# Shaping a nanobody against FliT

Our target is FliT, a flagellar protein from Rhodocyclales, and the sequence we use may be just one domain of it. The site is a mostly helical surface, where leucines and alanines lie among histidines and acidic side chains.

Here is the target: MPHELEHYETMCRISIMMLEAARQNDWTRLGLLEAEVAGLRDHLQALGEAGKPSELSESQRARKRELIQLMLDHDREIRQHTEPWMASMRRLFAGASIEKNLRKAYGTGH

And here is our starting nanobody: QVQLVESGGGLVQAGGSLRLSCAASGSTSGIVSIGWYRQAPGKQRELVAVIYLLGHKLYADSVEGRSTISSDNAKNTVYLQLSSLKPEDTAVYYCNAQAPGPRGSGKREGYWGQGTQVTVSS

Co-folded model of the target and the binder:
Amino acid sequence: MPHELEHYETMCRISIMMLEAARQNDWTRLGLLEAEVAGLRDHLQALGEAGKPSELSESQRARKRELIQLMLDHDREIRQHTEPWMASMRRLFAGASIEKNLRKAYGTGH
Amino acid sequence: QVQLVESGGGLVQAGGSLRLSCAASGSTSGIVSIGWYRQAPGKQRELVAVIYLLGHKLYADSVEGRSTISSDNAKNTVYLQLSSLKPEDTAVYYCNAQAPGPRGSGKREGYWGQGTQVTVSS
Repeated sequence: MPHELEHYETMCRISIMMLEAARQNDWTRLGLLEAEVAGLRDHLQALGEAGKPSELSESQRARKRELIQLMLDHDREIRQHTEPWMASMRRLFAGASIEKNLRKAYGTGH
Repeated sequence: QVQLVESGGGLVQAGGSLRLSCAASGSTSGIVSIGWYRQAPGKQRELVAVIYLLGHKLYADSVEGRSTISSDNAKNTVYLQLSSLKPEDTAVYYCNAQAPGPRGSGKREGYWGQGTQVTVSS
């Protein structure tokens, strides 16, 4: 498997775990998984892998498109779970500065 | 609040092997990755290998195929096995642990060890 496709497979697997955490309101685990994805992206840049073109077959390009679509779909559902929690916090702590600080502190990094 | 101690460096002849150890202590439950970096004199510190909490691994091209990163979670220790060592592998090797920063900050917290010298003679 080309390194590029392997990285997309890994990120997609992590995005599945993030979705599972969001479904179970496990915000601590969601935060750890987000940090892992961000770290992976930064390490790939440090290794010179980011933006490096690879030779992919037609079937490999189709798999890459599928993985990207899956990750977008997962991100959309993760946001659906995090928004109701944030909305409840906004109502409980009505006040622009309090709500703004909570939004910064508890916002997800998708 | 996380302390890292490297060991296992030393002088070795070209073609030889070393196993580097990075022992983590303190508040280790939030660590999401431990990586090995190296810095040769006059050069920038560069990533060599990293292992993530979920077990996947990345390697620099310069060591791929002749290095293995692994973890022993019971000992809070990450190992870097280097084989087929070359003079250009001579450097101070550092481990780095990454953890989430304050929630909402968008930053990660990084912790560095003191380093262990690896010298490969020809």

Every structure and outcome you will meet is computed rather than measured. Residues are numbered sequentially along each chain, without an antibody numbering scheme. Each mutant is made from the running best and compared with it.

## 1. H56S

We begin in CDR2, where H56 rests against target T10. The predicted outcome of H56S for engagement of the target is a loss. The mutant cannot be placed reliably on FliT, but serine is plausibly too short to replace the ring's contact. We keep histidine.

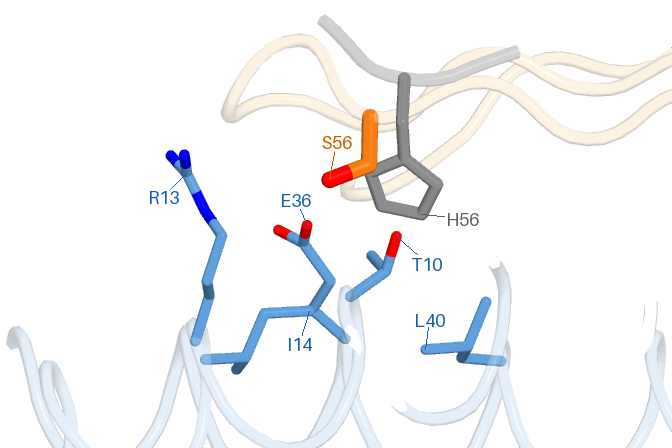
H56S, with the old side chain in gray, the new one in orange, and target T10, R13, I14, E36 and L40 in blue. Each close-up shows one of several predicted models, with close polar atoms joined by dashes; some don't hold up in repeat predictions, and the text doesn't count them.

## 2. P100A

In CDR3, P100 lies against target L32 and A35. The P100A mutant is predicted to bind better, and becomes the running best. Alanine only grazes those two residues, but binder R103 gains contact with target L30 and a salt bridge to target E34. Perhaps removing the proline ring lets the loop settle differently.

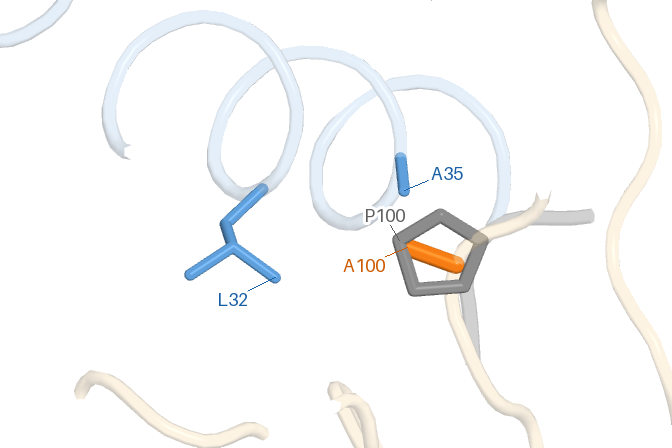
P100A beside target L32 and A35.

## 3. Y59R

Y59, in CDR2, just brushes target L47. Adding Y59R should leave predicted binding about the same. Arginine makes the same faint contact, which suggests that this position contributes little. We keep tyrosine.

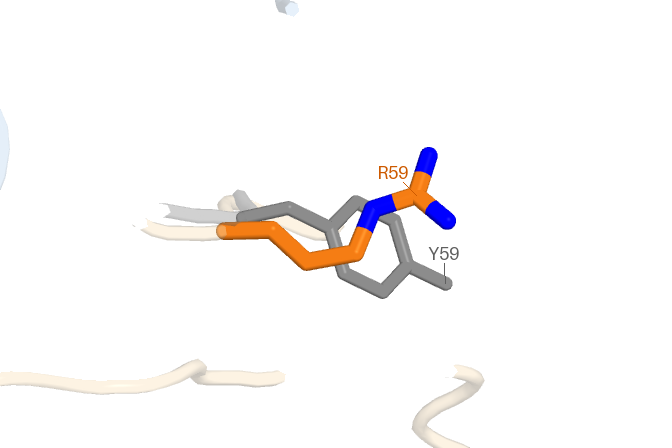
Y59R, with no target residue near enough to be drawn.

## 4. L54M+L58F+A100F+R108V

In CDR2, L54 meets target M17, L33 and E36, and L58 meets target L40, L44 and L47. In CDR3, A100 grazes target L32 and A35, while R108 lies along target A35, A38 and G39 and pairs with D42.

The computed outcome is a large loss, with no dependable bound structure, so we keep none of these mutations. Valine cannot form the salt bridge, and the phenylalanines may crowd the interface, but we cannot separate their effects.

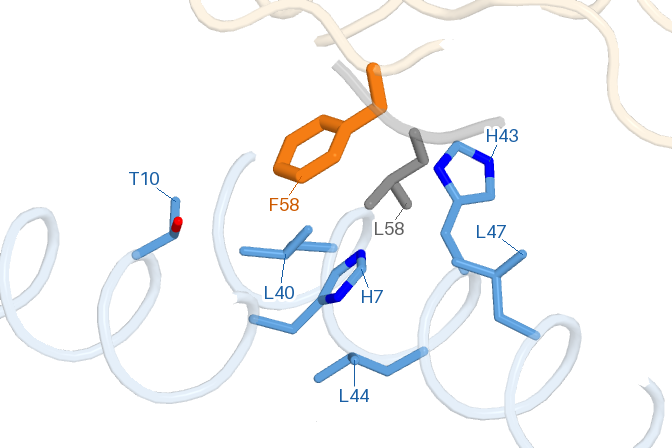
L58F among target H7, T10, L40, H43, L44 and L47.

## 5. A100Y

Now take A100 alone, with its light touch on target L32 and A35. The A100Y mutant is predicted to bind worse. Tyrosine does lean on target A35, but binder V32 loses target L32 and E36, and binder R103 loses target L30. Bulk here seems to displace neighboring contacts, so alanine stays.

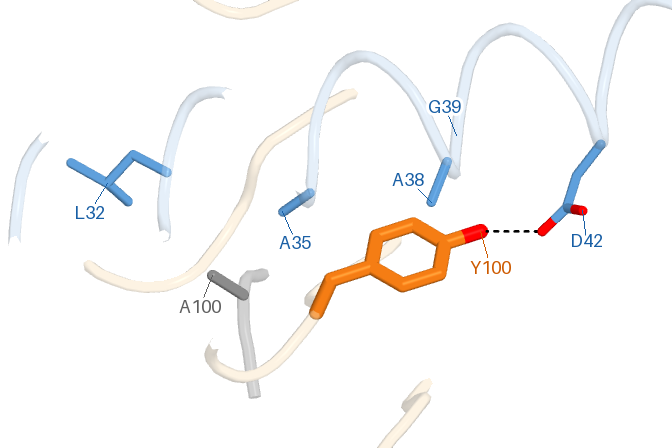
A100Y with target L32, A35, A38, G39 and D42.

## 6. L58G

Binder L58 sits against three target leucines, L40, L44 and L47. Adding L58G is expected to weaken binding. We get no trustworthy picture of the complex, but glycine has no side chain to cover that hydrophobic patch, which is the likely cost. Leucine stays.

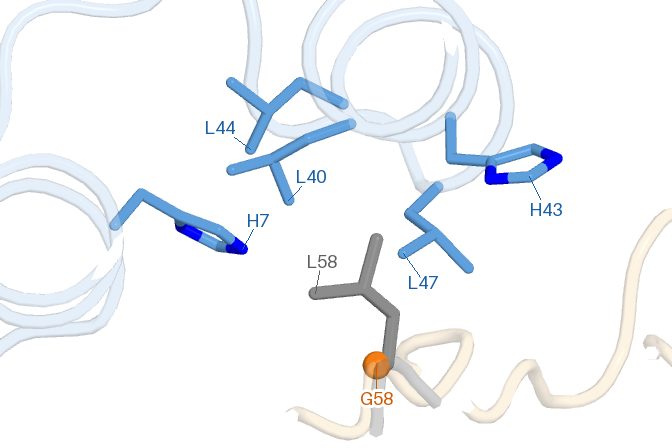
L58G with target H7, L40, H43, L44 and L47.

## 7. V50I+Y52I+L54Y+G104D

In CDR2, V50 touches target H43. Y52 covers target E36, G39, L40 and H43, hydrogen bonding to H43 and the G39 backbone. L54 meets target M17, L33 and E36, and in CDR3, G104 skims target E34.

The predicted outcome is a large loss, and the mutant's placement is uncertain. Lost tyrosine hydrogen bonds, crowding at position 54 or a new acid near target E34 could each contribute. The running best stands.

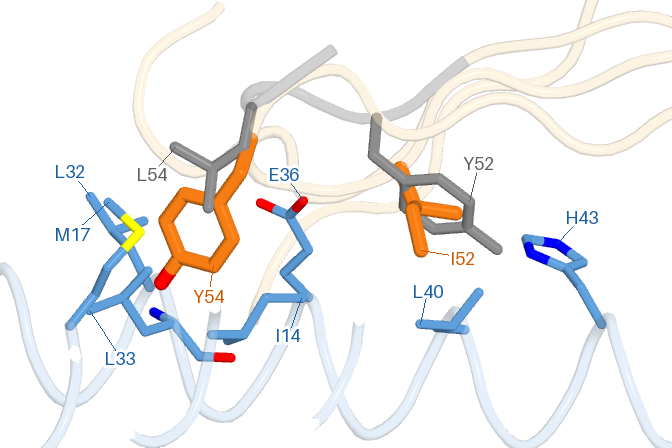
L54Y+Y52I, laid onto the earlier design's pose, with target I14, M17, E36, L40 and H43.

## 8. R108K

Binder R108 runs past target A35, A38 and G39 and forms a salt bridge with D42. For R108K, the modelled interface binds worse. Lysine keeps the bridge but loses target A35, and binder R103 loses target L30. Charge alone is apparently not enough, and arginine's longer, broader side chain may matter. We keep it.

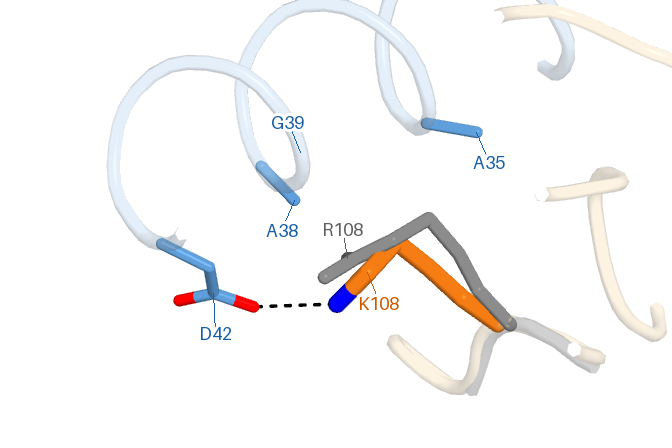
R108K beside target A35, A38, G39 and D42.

## 9. L53Y

Back in CDR2, L53 makes only glancing contact with target E36. Adding L53Y is expected to make little difference to binding. Tyrosine is just as peripheral, which may explain the result, although binder Y52 gains a hydrogen bond to the target L40 backbone. We do not carry it forward.

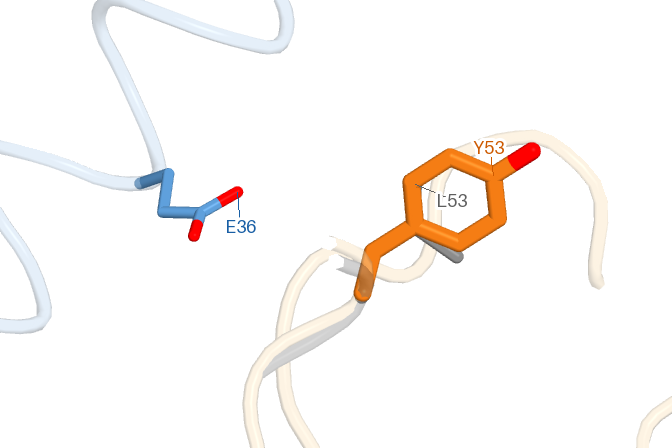
L53Y beside target E36.

## 10. L53R

We start again from that leucine at the edge of target E36. The predicted outcome of L53R is a large improvement, and we have a new running best.

Arginine itself only brushes target L32 and E36. Elsewhere, binder L54 gains a backbone hydrogen bond to target E36 and framework E64 reaches target H3, while binder R103 loses target L30. A positive charge may suit this acidic neighborhood, but arginine's direct contacts do not explain so large a gain.

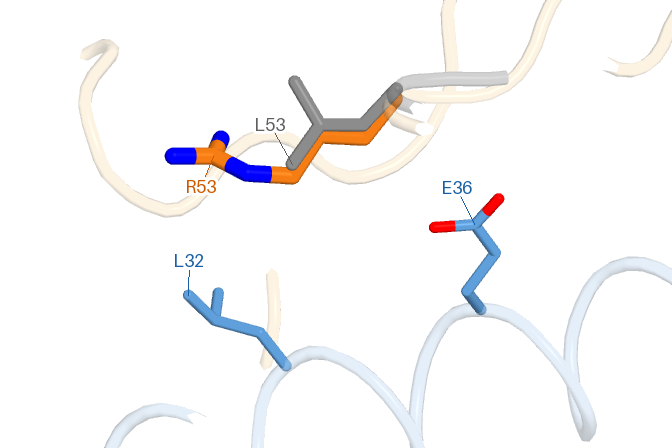
L53R with target L32 and E36.

## 11. Y52L+L54S+H56Y+G104S

At this point binder Y52 covers target E36, G39, L40 and H43, hydrogen bonding to the last three. L54 touches target I14, M17 and E36, with its backbone bond to E36. H56 meets target T10 and L40, and G104 has a backbone hydrogen bond to target E34.

This mutant is predicted to bind better, so all four mutations enter the running best. Y56 spreads across target E6, H7, T10 and L40, hydrogen bonding to both the backbone and side chain of H7. S54 keeps the backbone bond to target E36 and adds one from its hydroxyl. L52 retains target E36 and L40, while binder S33 now hydrogen bonds to target H43. S104 grazes target S97, and binder R103 loses its salt bridge.

The larger ring and new polar contacts plausibly outweigh the losses, but no single mutation can take the credit.

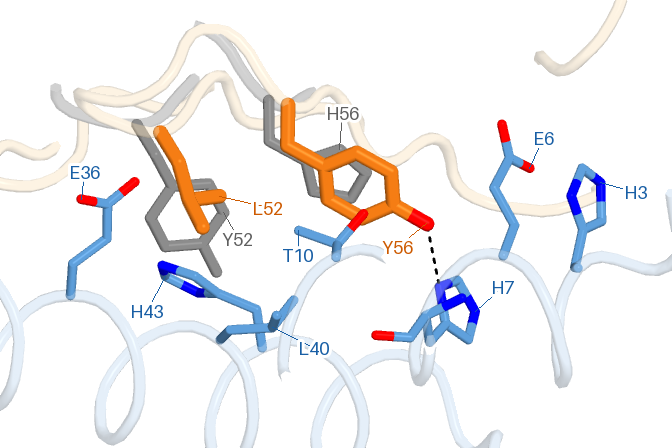
H56Y+Y52L with target H3, E6, H7, T10, E36, L40 and H43.

## 12. R103S

R103, in CDR3, now has no lasting contact with FliT. Adding R103S should leave computed binding essentially unchanged. Serine finds no steady partner either, so there is probably little to gain or lose. We keep arginine.

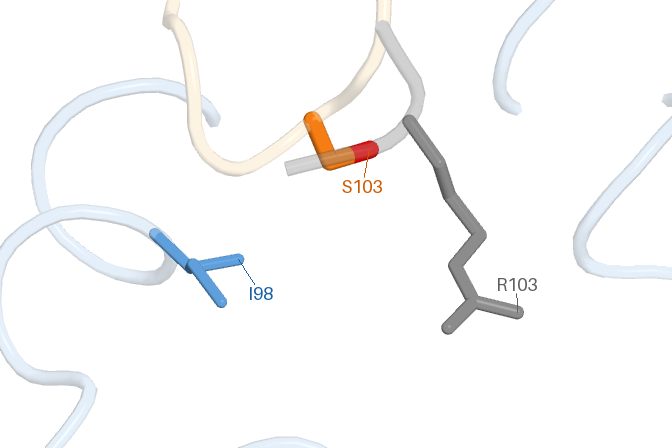
R103S with target I98.

## 13. L52R+S54R+Y56Q+R108Q

Binder L52 touches target E36 and L40, and S54 hydrogen bonds to target E36. Y56 spans target E6, H7, T10 and L40, while R108 engages target A35 and D42.

The computed outcome is a large loss, with no reliable arrangement of the partners. The mutant gives up an aromatic ring and the charge that pairs with D42, and puts long arginines where shorter residues fit. Any of these might be responsible, and we keep none.

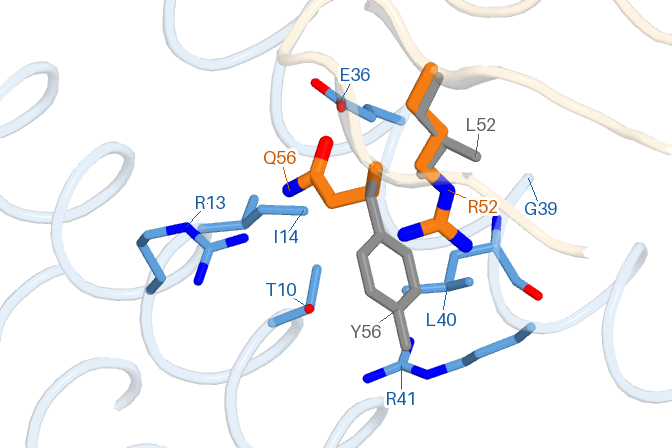
Y56Q+L52R, laid onto the earlier design's pose, with target T10, R13, I14, E36, G39, L40 and R41.

## 14. R53L

Binder R53 lightly touches target L32 and E36, and this mutation restores the starting residue in new surroundings. The R53L mutant is predicted to bind worse. Yet leucine lies against target E36 and makes a backbone hydrogen bond to it, so the contacts do not explain the loss. Longer-range attraction to the target's acids remains a reasonable guess for arginine's advantage, and we keep it.

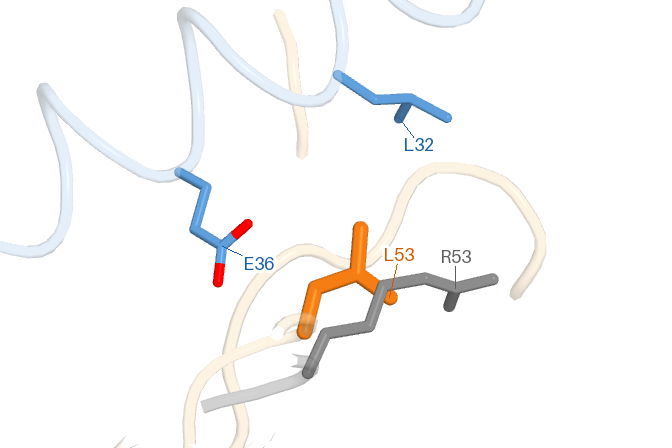
R53L with target L32 and E36.

## 15. Q98E

Q98, in CDR3, only just reaches target H43. Adding Q98E is expected to leave binding about where it is. Glutamate has the same marginal contact, perhaps too slight for its charge to matter. Glutamine stays.

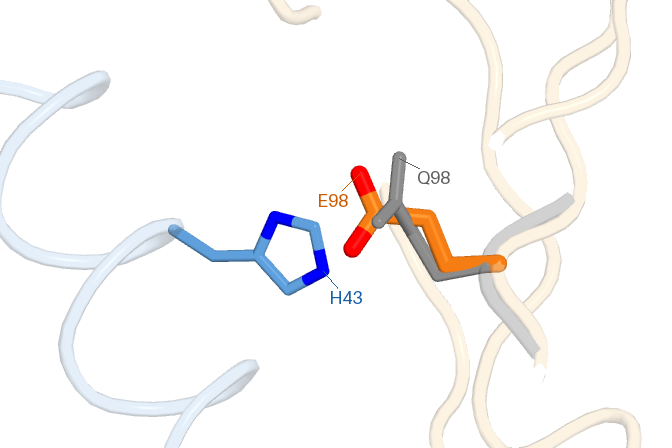
Q98E beside target H43.

## 16. S29N+L52E+R53G+L58P

S29, in CDR1, skims target L32. In CDR2, L52 meets target E36 and L40, R53 brushes target L32 and E36, and L58 covers target L40, L44 and L47.

The predicted outcome is a large loss, so the running best stands. E52 hydrogen bonds to target H43 but brings negative charge close to target E36. P58 retains only target L47, G53 makes a backbone bond to target E36, and N29 has no stable partner. Binder Y56 loses target H7 and binder S33 loses its hydrogen bond, although binder L47 and S54 pick up target A46 and I14, respectively. Repulsion and poorer hydrophobic coverage are likely contributors, but neither is isolated here.

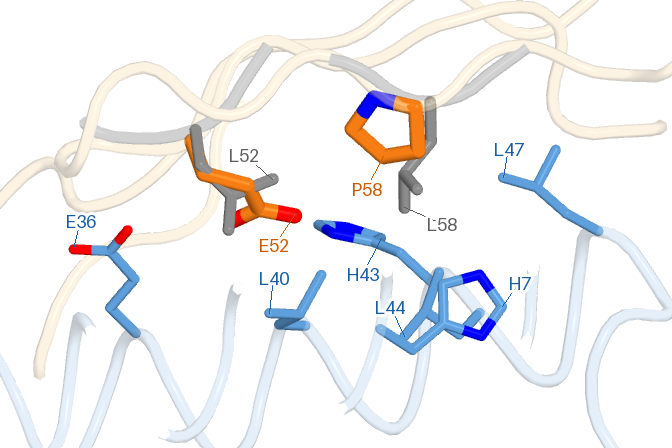
L52E+L58P with target H7, E36, L40, H43, L44 and L47.

## 17. P102L

P102, in CDR3, makes no persistent contact with the target. The P102L mutant is predicted to bind about the same. Leucine also stays unengaged, presumably because this part of the loop lies outside the interface. We keep proline.

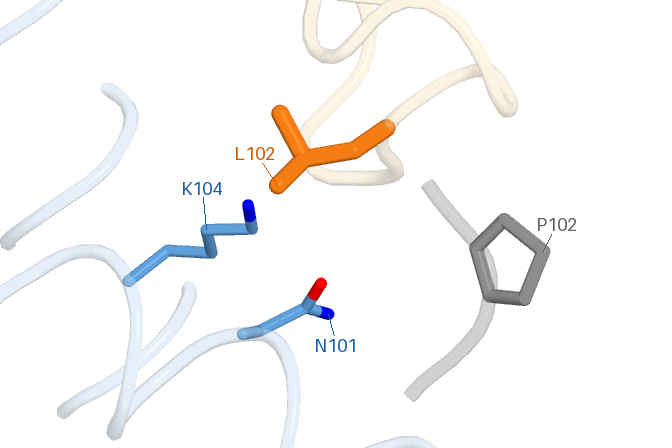
P102L, with the old binder laid onto the new pose, near target N101 and K104.

## What FliT wants from a binder

Our best design is mutant 11, which carries Y52L+L53R+L54S+H56Y+P100A+G104S. It is predicted to bind far better than the start, and its interface is modelled with confidence.

Here is its sequence: QVQLVESGGGLVQAGGSLRLSCAASGSTSGIVSIGWYRQAPGKQRELVAVILRSGYKLYADSVEGRSTISSDNAKNTVYLQLSSLKPEDTAVYYCNAQAAGPRSSGKREGYWGQGTQVTVSS

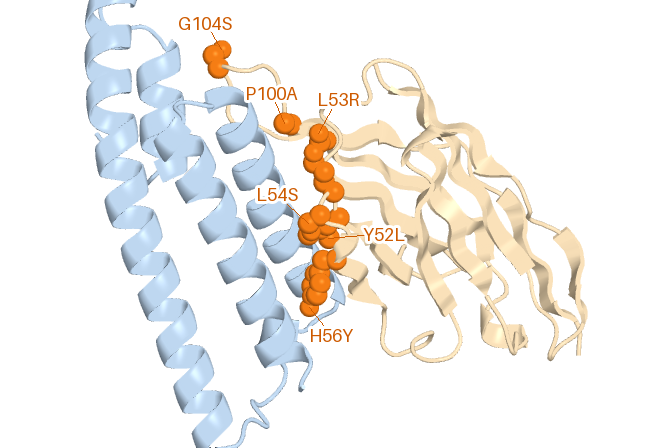
The whole final complex, with the target in pale blue, the binder in pale orange, and side chains that differ from the start as orange spheres.

So what should you take away? The predictions favor an interface built largely on CDR2. They favor a leucine at binder position 58 over target L40, L44 and L47, and arginine at 53 near target E36. As a combination, they favor tyrosine at 56 reaching target H7 and T10, leucine at 52 against target L40, and a small hydrogen bond donor at 54 for target E36. Binder S33, L47 and V50 meet target H43 alongside them.

In CDR3, the predictions favor a small residue at 100 and arginine at 108, paired with target D42. The single mutations at binder positions 59, 98, 102 and 103 make little difference. What the predictions advise against is stripping the side chain down at 56 or 58, adding bulk at 100 and replacing R108, even with lysine. More tentatively, they warn against putting an acid next to target E36.